# Substitutions in a minibinder against a Pseudonocardiaceae head decoration protein

Target, a head decoration protein from Pseudonocardiaceae: MTDISVRKAPAVQSEDRSWLASPHGTETNAMPGITVDTGLFPAATKTNGYIKSGTVLGRVTATGLYGPYDTTATDGRQVPEGLLFQSIDTSHGDRKFGTAELIHGFVFGSKLPGGTPSAAVKTALPLIHFYA

Starting binder: QLDEAVRRMIRNILEGEIVAFRRSKSRSRRAKRRALRLLREDLEALRDLARREGYRVSERELRREEREAMREYRRFLRAV

Predicted starting complex, target first:
């Protein structure tokens, strides 16, 4: 296919990573590999067919799977673990997806999907430097 | 002159590196060299960010603050 006019970019390829202030900390070896369980994310966060990069992640202790950071959780997700580096396509249903999390770098806090992070998030992620 | 926000950013970077190192398990010479390299890289990235975002940055004062942060971190690493 060479007709660019009919070519559709997947929603995931439209990465809005404007929250990332610097490429520092984003090398493959700098970001731990994780498995995200998209079923743990509220339906409201997936209405566009994907989970946004920059989402704060928590880890389910019993399974080791990552879901959204949730202060009301008791399964381990109440502890921030990192930021989702790459948006995850959920337009074809929930899945377990191998990806990476940002744990070190420079971030514009006000541009994150959930808005400016709480003090608890900043304390739990000491190597992520949050700017306006 | 150096914007107070940039001074705070340097302190926040240093404090975060210290917290992260204390949480890690290794105290080997290799781990300490990696920690120093990461702090230096963080400070370099901050410098580029500060210029790009238009913060007031005196190069002389910035280098002085960065050297002090590096000196403090070396002292910390020697103590642990």
């Amino acid at each position: 296919m060479t007709d660019i006019s009919v070519r559709k970019a997947p929603a995931v390829q439209s990465e809005d990573r404007s929250w990332l202030a610097s490429p520092h900390g984003t090398e493959t070896n700098a970001m731990p590999g994780i498995t995200v369980d998209t079923g743990l994310f509220p339906a409201a966060t997936k209405t566009n067919g994907y989970i946004k990069s920059g989402t704060v992640l928590g880890r389910v202790t019993a399974t080791g799977l990552y879901g959204p950071y949730d202060t009301t959780a008791t399964d381990g997700r109440q502890v921030p673990e990192g930021l989702l580096f790459q948006s995850i396509d959920t337009s074809h249903g929930d899945r377990k997806f191998g990806t990476a999390e940002l744990i070190h770098g420079f971030v514009f806090g006000s541009k994150l999907p959930g808005g400016t992070p709480s003090a608890a998030v900043k304390t739990a992620l000491p190597l992520i430097h949050f700017y306006a | 002159q150096l914007d107070e926000a940039v001074r705070r950013m340097i302190r926040n970077i240093l404090e975060g590196e210290i917290v992260a190192f204390r949480r890690s398990k290794s105290r080997s010479r290799r781990a300490k060299r990696r920690a120093l390299r990461l702090l230096r890289e963080d400070l370099e990235a901050l410098r580029d960010l500060a210029r790009r975002e238009g913060y007031r940055v005196s190069e002389r004062e910035l280098r002085r603050e960065e050297r002090e942060a590096m000196r403090e971190y070396r002292r910390f690493l020697r103590a642990v």

All structures and effects on binding described here were predicted computationally, and none was measured.

## Near target H24 and L127

E41D, in binder helix 2, was expected to enhance affinity. Glutamate and the shorter aspartate both only grazed target H24, so the contacts did not explain the gain. The mutant became the parent sequence.

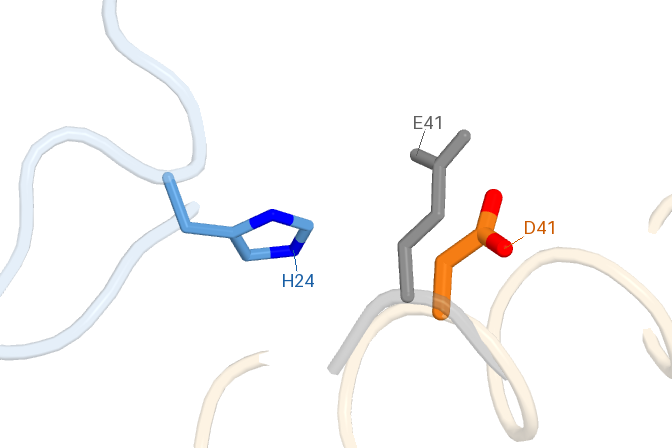
E41D beside target H24, with the old side chain gray, the new one orange and target residues blue. In every panel, a dashed line is a polar contact in that particular model; the description keeps to bonds found in a majority of the models.

With E17H/V19A, in helix 1, computed binding went up sharply. Binder E17 had only brushed target L127 and H129, whereas H17 packed against L127, and the smaller A19 gave up most of valine's contact with target P126. Binder R23 now lay against P126, and binder D42 against target F106. Removing a charge from beside a leucine may have helped, although the substitutions were not separated. Both were kept.

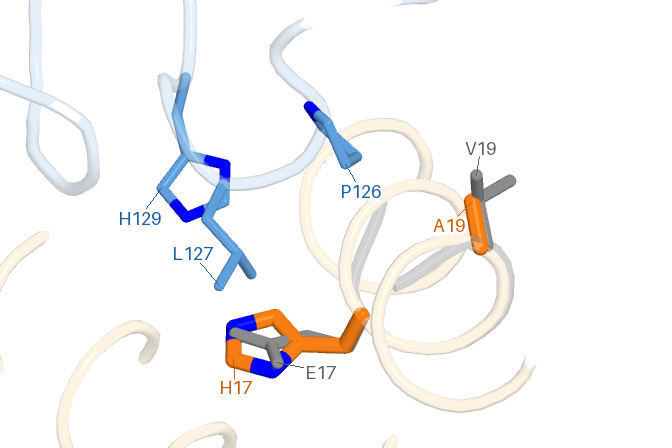
E17H/V19A with target P126, L127 and H129.

## Across from target F106 and H104

E4P/I13T ranked lower than the parent sequence. Binder position 4 had no consistent target contact in either form. I13 had packed against target F106 and H129; T13 retained H129 and hydrogen-bonded to target Y131, but lost F106. Reduced nonpolar contact could have been responsible, as could a proline disturbing the start of helix 1.

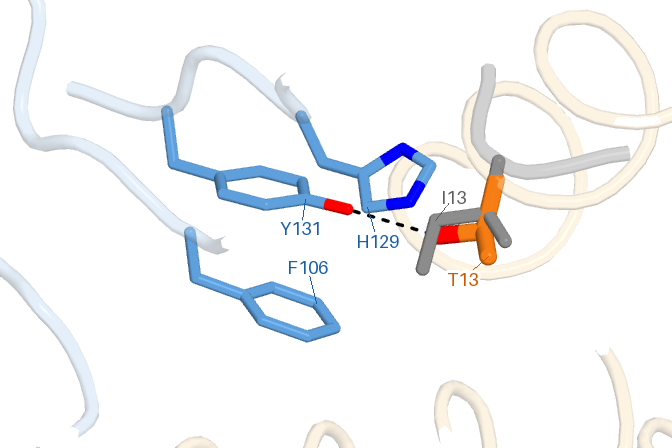
I13T with target F106, H129 and Y131.

The predicted effect of L49N was strongly negative. From helix 2, binder L49 had rested against target A21, F106 and Y131, and the mutant could not be placed on the target with confidence. A polar amide was probably a poor replacement for leucine in this largely hydrophobic site.

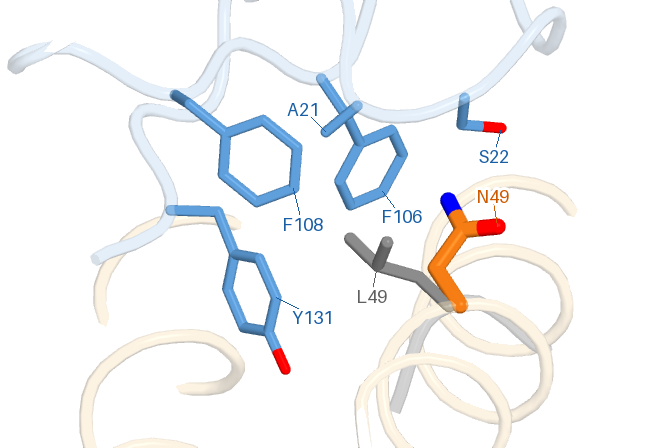
L49N, overlaid on the parent pose, with target A21, F106 and Y131.

N12Q/L38M improved the modelled interface. Binder Q12 just reached target F130, where N12 had made no lasting contact, and M38 added a light touch on target L127 to the one leucine had made on H104. The longer side chains may have extended the interface, but the new contacts were faint. Both substitutions entered the parent sequence.

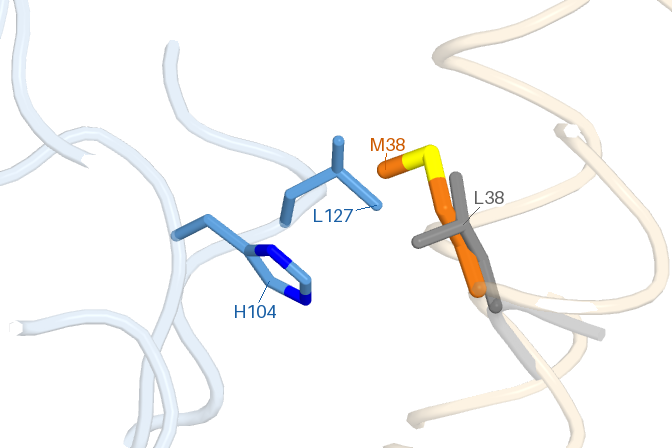
L38M with target H104 and L127.

## Around target Y131

A5L/E66M left computed binding essentially unchanged. In helix 1, L5 grazed target Y131, which alanine had not reliably reached, while position 66 in helix 3 remained off the interface. Binder M9 gained packing against target F106, H129 and F130 without evident benefit. Neither substitution was retained.

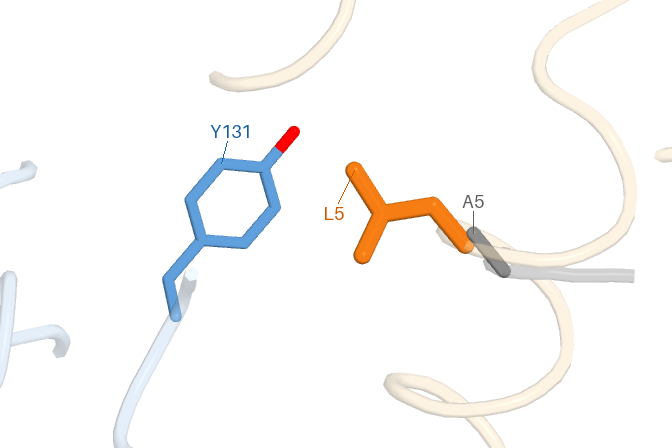
A5L, from the A5L/E66M mutant, beside target Y131.

A5L alone also ranked about level with the parent sequence. This time L5 made no persistent target contact, although binder L46 gained packing on target Y131. The larger side chain was tolerated but appeared insufficient by itself, and it was set aside.

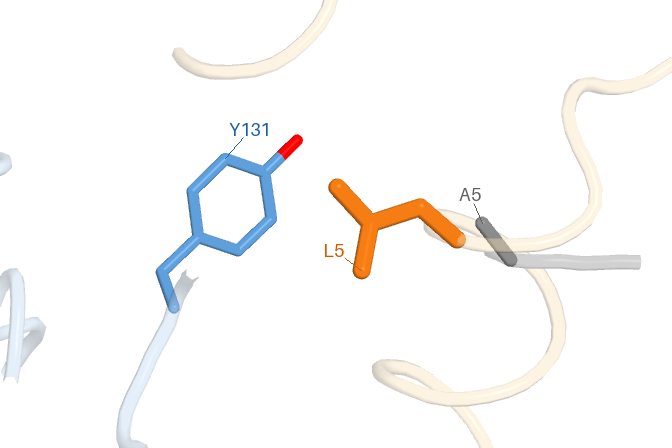
The single substitution A5L near target Y131.

A5L/Y55E was expected to enhance affinity. Binder L5 now packed against target Y131 and A132, and E55, in the loop after helix 2, hydrogen-bonded to Y131, whereas Y55 had made no stable contact. Binder M9 again gained target F106, H129 and F130. Since A5L alone had been neutral, the gain probably required replacing the tyrosine, perhaps in concert with L5; it could not be assigned to the hydrogen bond itself. The pair was carried forward.

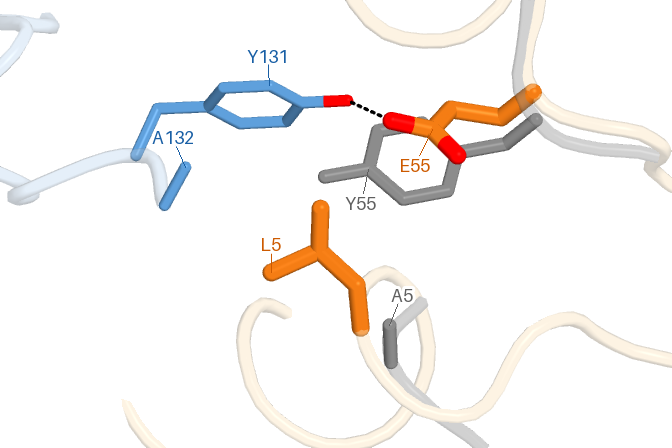
A5L/Y55E with target Y131 and A132.

Computed binding went down with L49D/R52L. Binder D49 traded leucine's packing on target A21, F106 and Y131 for a hydrogen bond to Y131, and L52 could not reproduce arginine's hydrogen bond to the A21 backbone. Binder L5 also lost its packing on Y131, and binder E53 its packing on target F108 and Y131. The result agreed with a nonpolar preference at position 49, though losing R52 may have contributed.

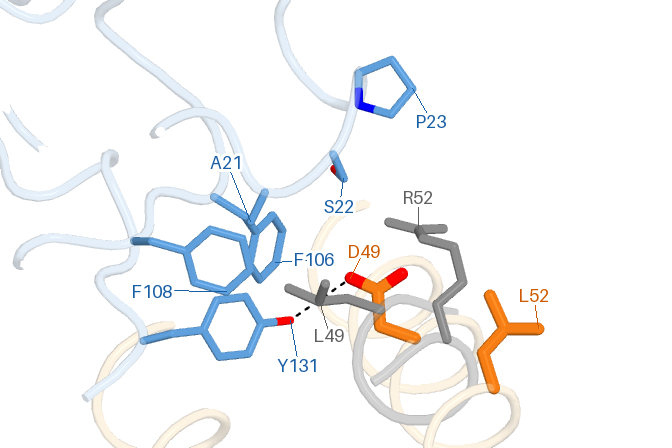
L49D/R52L with target A21, F106, F108 and Y131.

## The aromatic face and the target histidines

The modelled interface deteriorated severely with M9V/I13H. Binder M9 had spanned target F106, H129, F130 and Y131, and I13, one helical turn along, had shared F106 and H129. No reliable pose was obtained for the mutant. Valine may have been too short and histidine too polar, but their effects could not be distinguished.

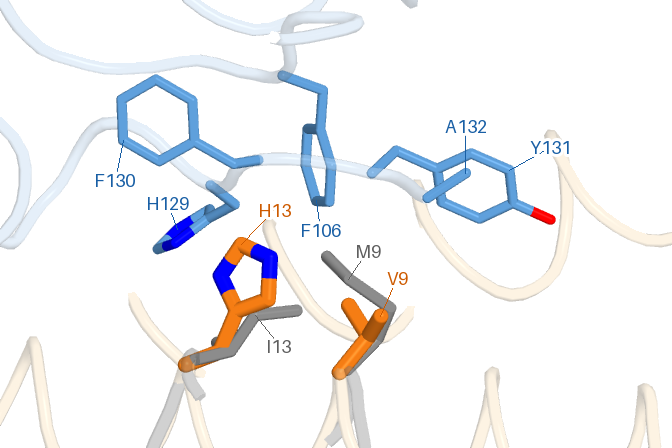
M9V/I13H, overlaid on the parent pose, with target F106, H129, F130 and Y131.

D42N/E55D ranked far lower. Binder D42 had hydrogen-bonded to target H24, H104 and H129, whereas N42 held only H24; D55 preserved the bond to target Y131. Binder M9 also lost H129 and F130, and binder Q12 lost a hydrogen bond it had by then formed to the F130 backbone. Position 42 was the likelier cause, since a carboxylate accepts hydrogen bonds through both oxygens and can attract protonated histidines, while an amide is neutral and replaces one oxygen with a donor.

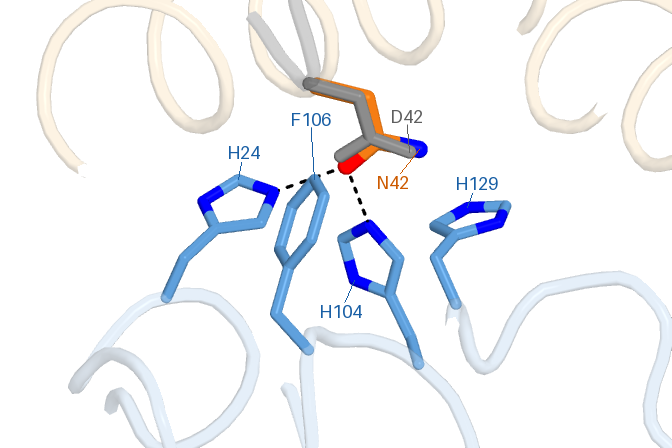
D42N with target H24, H104 and H129.

For D41Y/L46E, both in helix 2, the predicted effect was negative. Binder Y41 packed on target H24 and hydrogen-bonded to target E27, engaging more than aspartate had. E46 stayed against target F106 but exchanged leucine's packing on Y131 for a hydrogen bond. Meanwhile, binder E53 lost its packing on target F108 and Y131, and binder E55 its bond to Y131. A charge among the aromatic rings may have outweighed the new contacts.

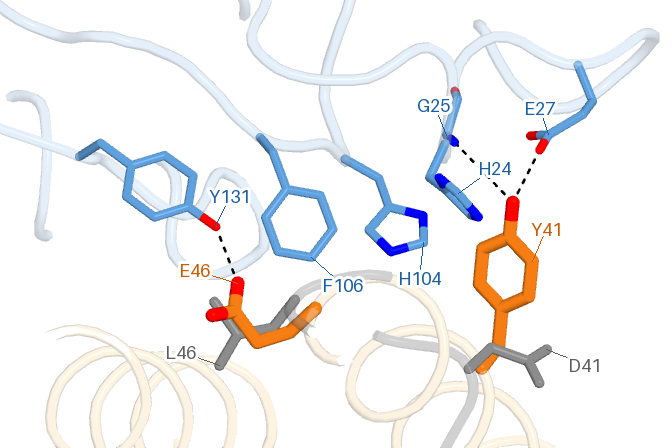
D41Y/L46E with target H24, E27, F106 and Y131.

M9E/R52Y was expected to reduce affinity greatly. Binder E9 retained only target Y131, giving up F106, H129 and F130, and Y52 lacked arginine's bond to the target A21 backbone. Binder L5 and L46 also lost packing on Y131, and Q12 lost its bond to F130. Glutamate probably could not replace methionine's flexible, nonpolar fit against the rings, although R52Y may have added to the loss.

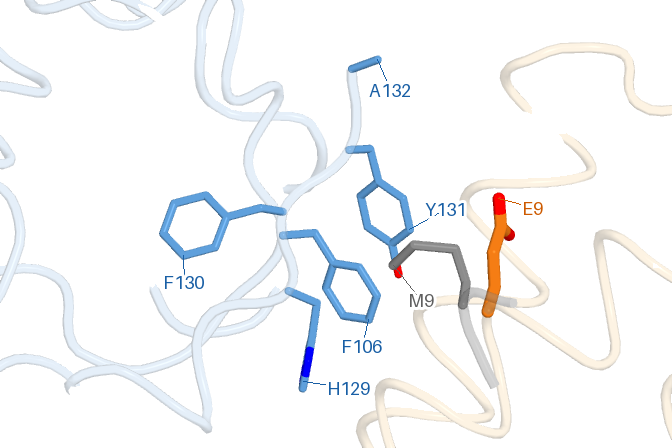
M9E with target F106, H129, F130 and Y131.

Computed binding fell steeply with I13D/A45I, and the binder's placement became uncertain. In the parent sequence, I13 and A45 both met target F106, with I13 also against target H129 and A45 against target H24. Aspartate would have brought a charge to a hydrophobic contact, and isoleucine may have crowded a space suited to alanine. Either could have accounted for the result.

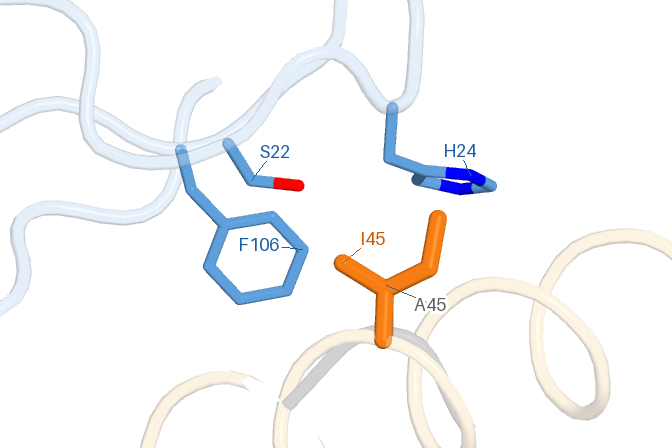
A45I, overlaid on the parent pose, with target S22, H24 and F106.

## Along target T123 to Y131

Q12Y/R23Y caused the modelled interface to deteriorate markedly, leaving no dependable pose. Both helix 1 residues had hydrogen-bonded to the target backbone, Q12 at F130 and R23 at T123, and R23 had also packed on target P126. Rigid aromatic rings may have been unable to follow the paths of these flexible polar side chains.

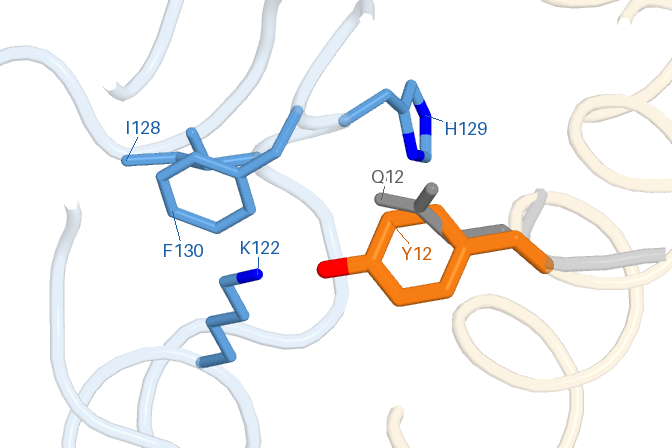
Q12Y, overlaid on the parent pose, with target I128, H129 and F130.

The predicted effect of H17N/R51I was neutral. Binder N17 only skimmed target L127 and H129, where histidine had packed on L127, and position 51 had no regular target contact before or after. New packing by binder Q12 on H129, and by binder M38 on target H104 and L127, may have compensated. The histidine ring thus seemed dispensable, but the parent sequence was retained.

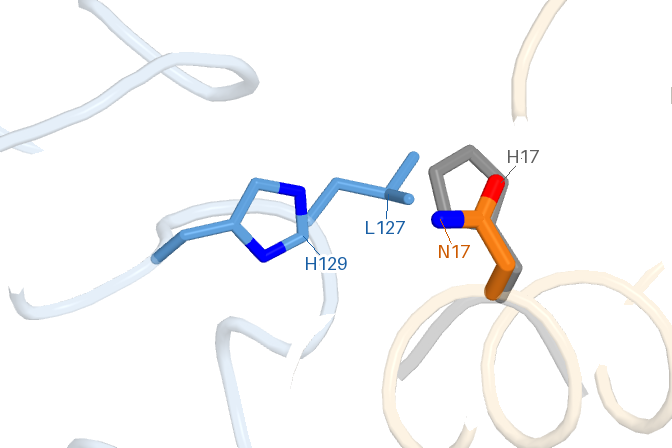
H17N with target L127 and H129.

Q12Y/D42Q ranked far below the parent sequence and gave no trustworthy pose. It replaced both binder Q12, bonded to the target F130 backbone, and binder D42, bonded to target H24, H104 and H129. A longer, uncharged glutamine plausibly fitted the histidines poorly, but Q12Y had already appeared in another strongly unfavorable mutant, so the cause remained ambiguous.

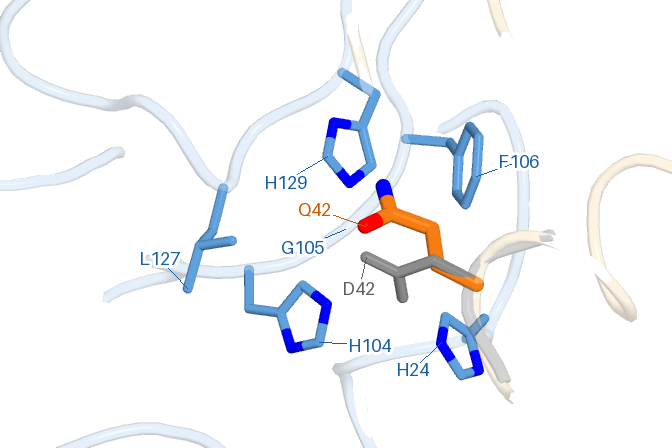
D42Q, overlaid on the parent pose, with target H24, H104 and H129.

On its own, I13Y was expected to reduce affinity sharply. Isoleucine had fitted against target F106 and H129, whereas the mutant could not be confidently positioned. Together with the threonine, histidine and aspartate mutants, this suggested that the site preferred a medium-sized aliphatic side chain to a polar or bulky aromatic one.

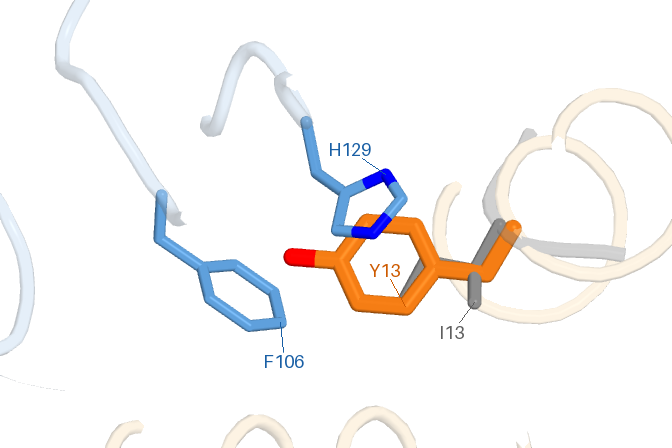
I13Y, overlaid on the parent pose, with target F106 and H129.

E55K made little difference to computed binding and was not adopted. Binder K55 only brushed target Y131, to which glutamate had hydrogen-bonded. Neither that bond nor the negative charge therefore seemed essential, and the earlier gain from A5L/Y55E may have owed more to removing the tyrosine.

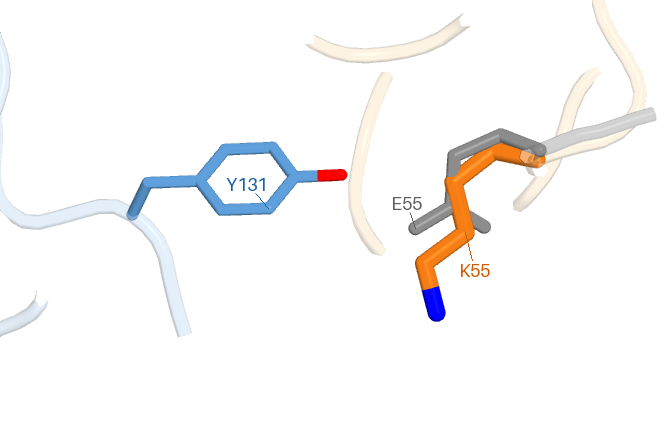
E55K beside target Y131.

## The interface as a whole

The best design carried A5L/N12Q/E17H/V19A/L38M/E41D/Y55E. It ranked far higher than the starting binder, and its interface was predicted with confidence.

Final binder: QLDELVRRMIRQILEGHIAAFRRSKSRSRRAKRRALRMLRDDLEALRDLARREGERVSERELRREEREAMREYRRFLRAV

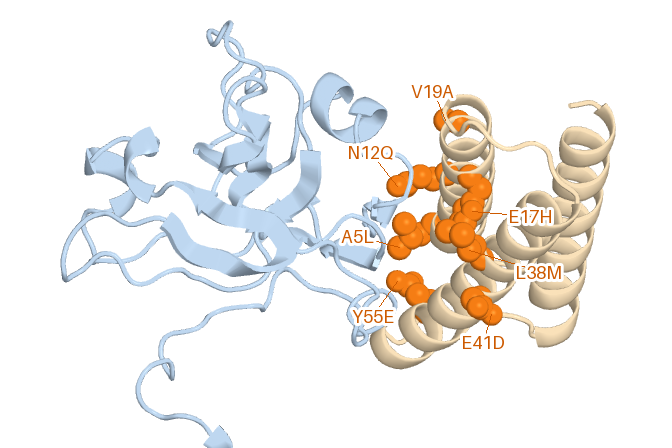
The final complex, with the target pale blue, the binder pale orange and side chains that differ from the start as orange spheres.

The predictions favored nonpolar coverage of target F106, H129 and Y131 by binder M9, I13, L46 and L49, with L5 at the edge and a small alanine at position 45. Single substitutions gave the clearest support for I13 and L49; the other preferences rested on paired substitutions. Beside this patch, the predictions favored aspartate at binder position 42, facing target H24, H104 and H129, and flexible hydrogen-bond donors at Q12, R23 and R52, reaching the target backbone at F130, T123 and A21, respectively.

The periphery was more permissive. Binder position 41 did better with aspartate than with glutamate, position 17 accepted uncharged histidine or asparagine, and position 55 accepted either charge. The predictions argued against tyrosine at positions 12 and 13, against amides in place of D42, and against polar or charged residues in the hydrophobic patch, even when they offered a new hydrogen bond to target Y131.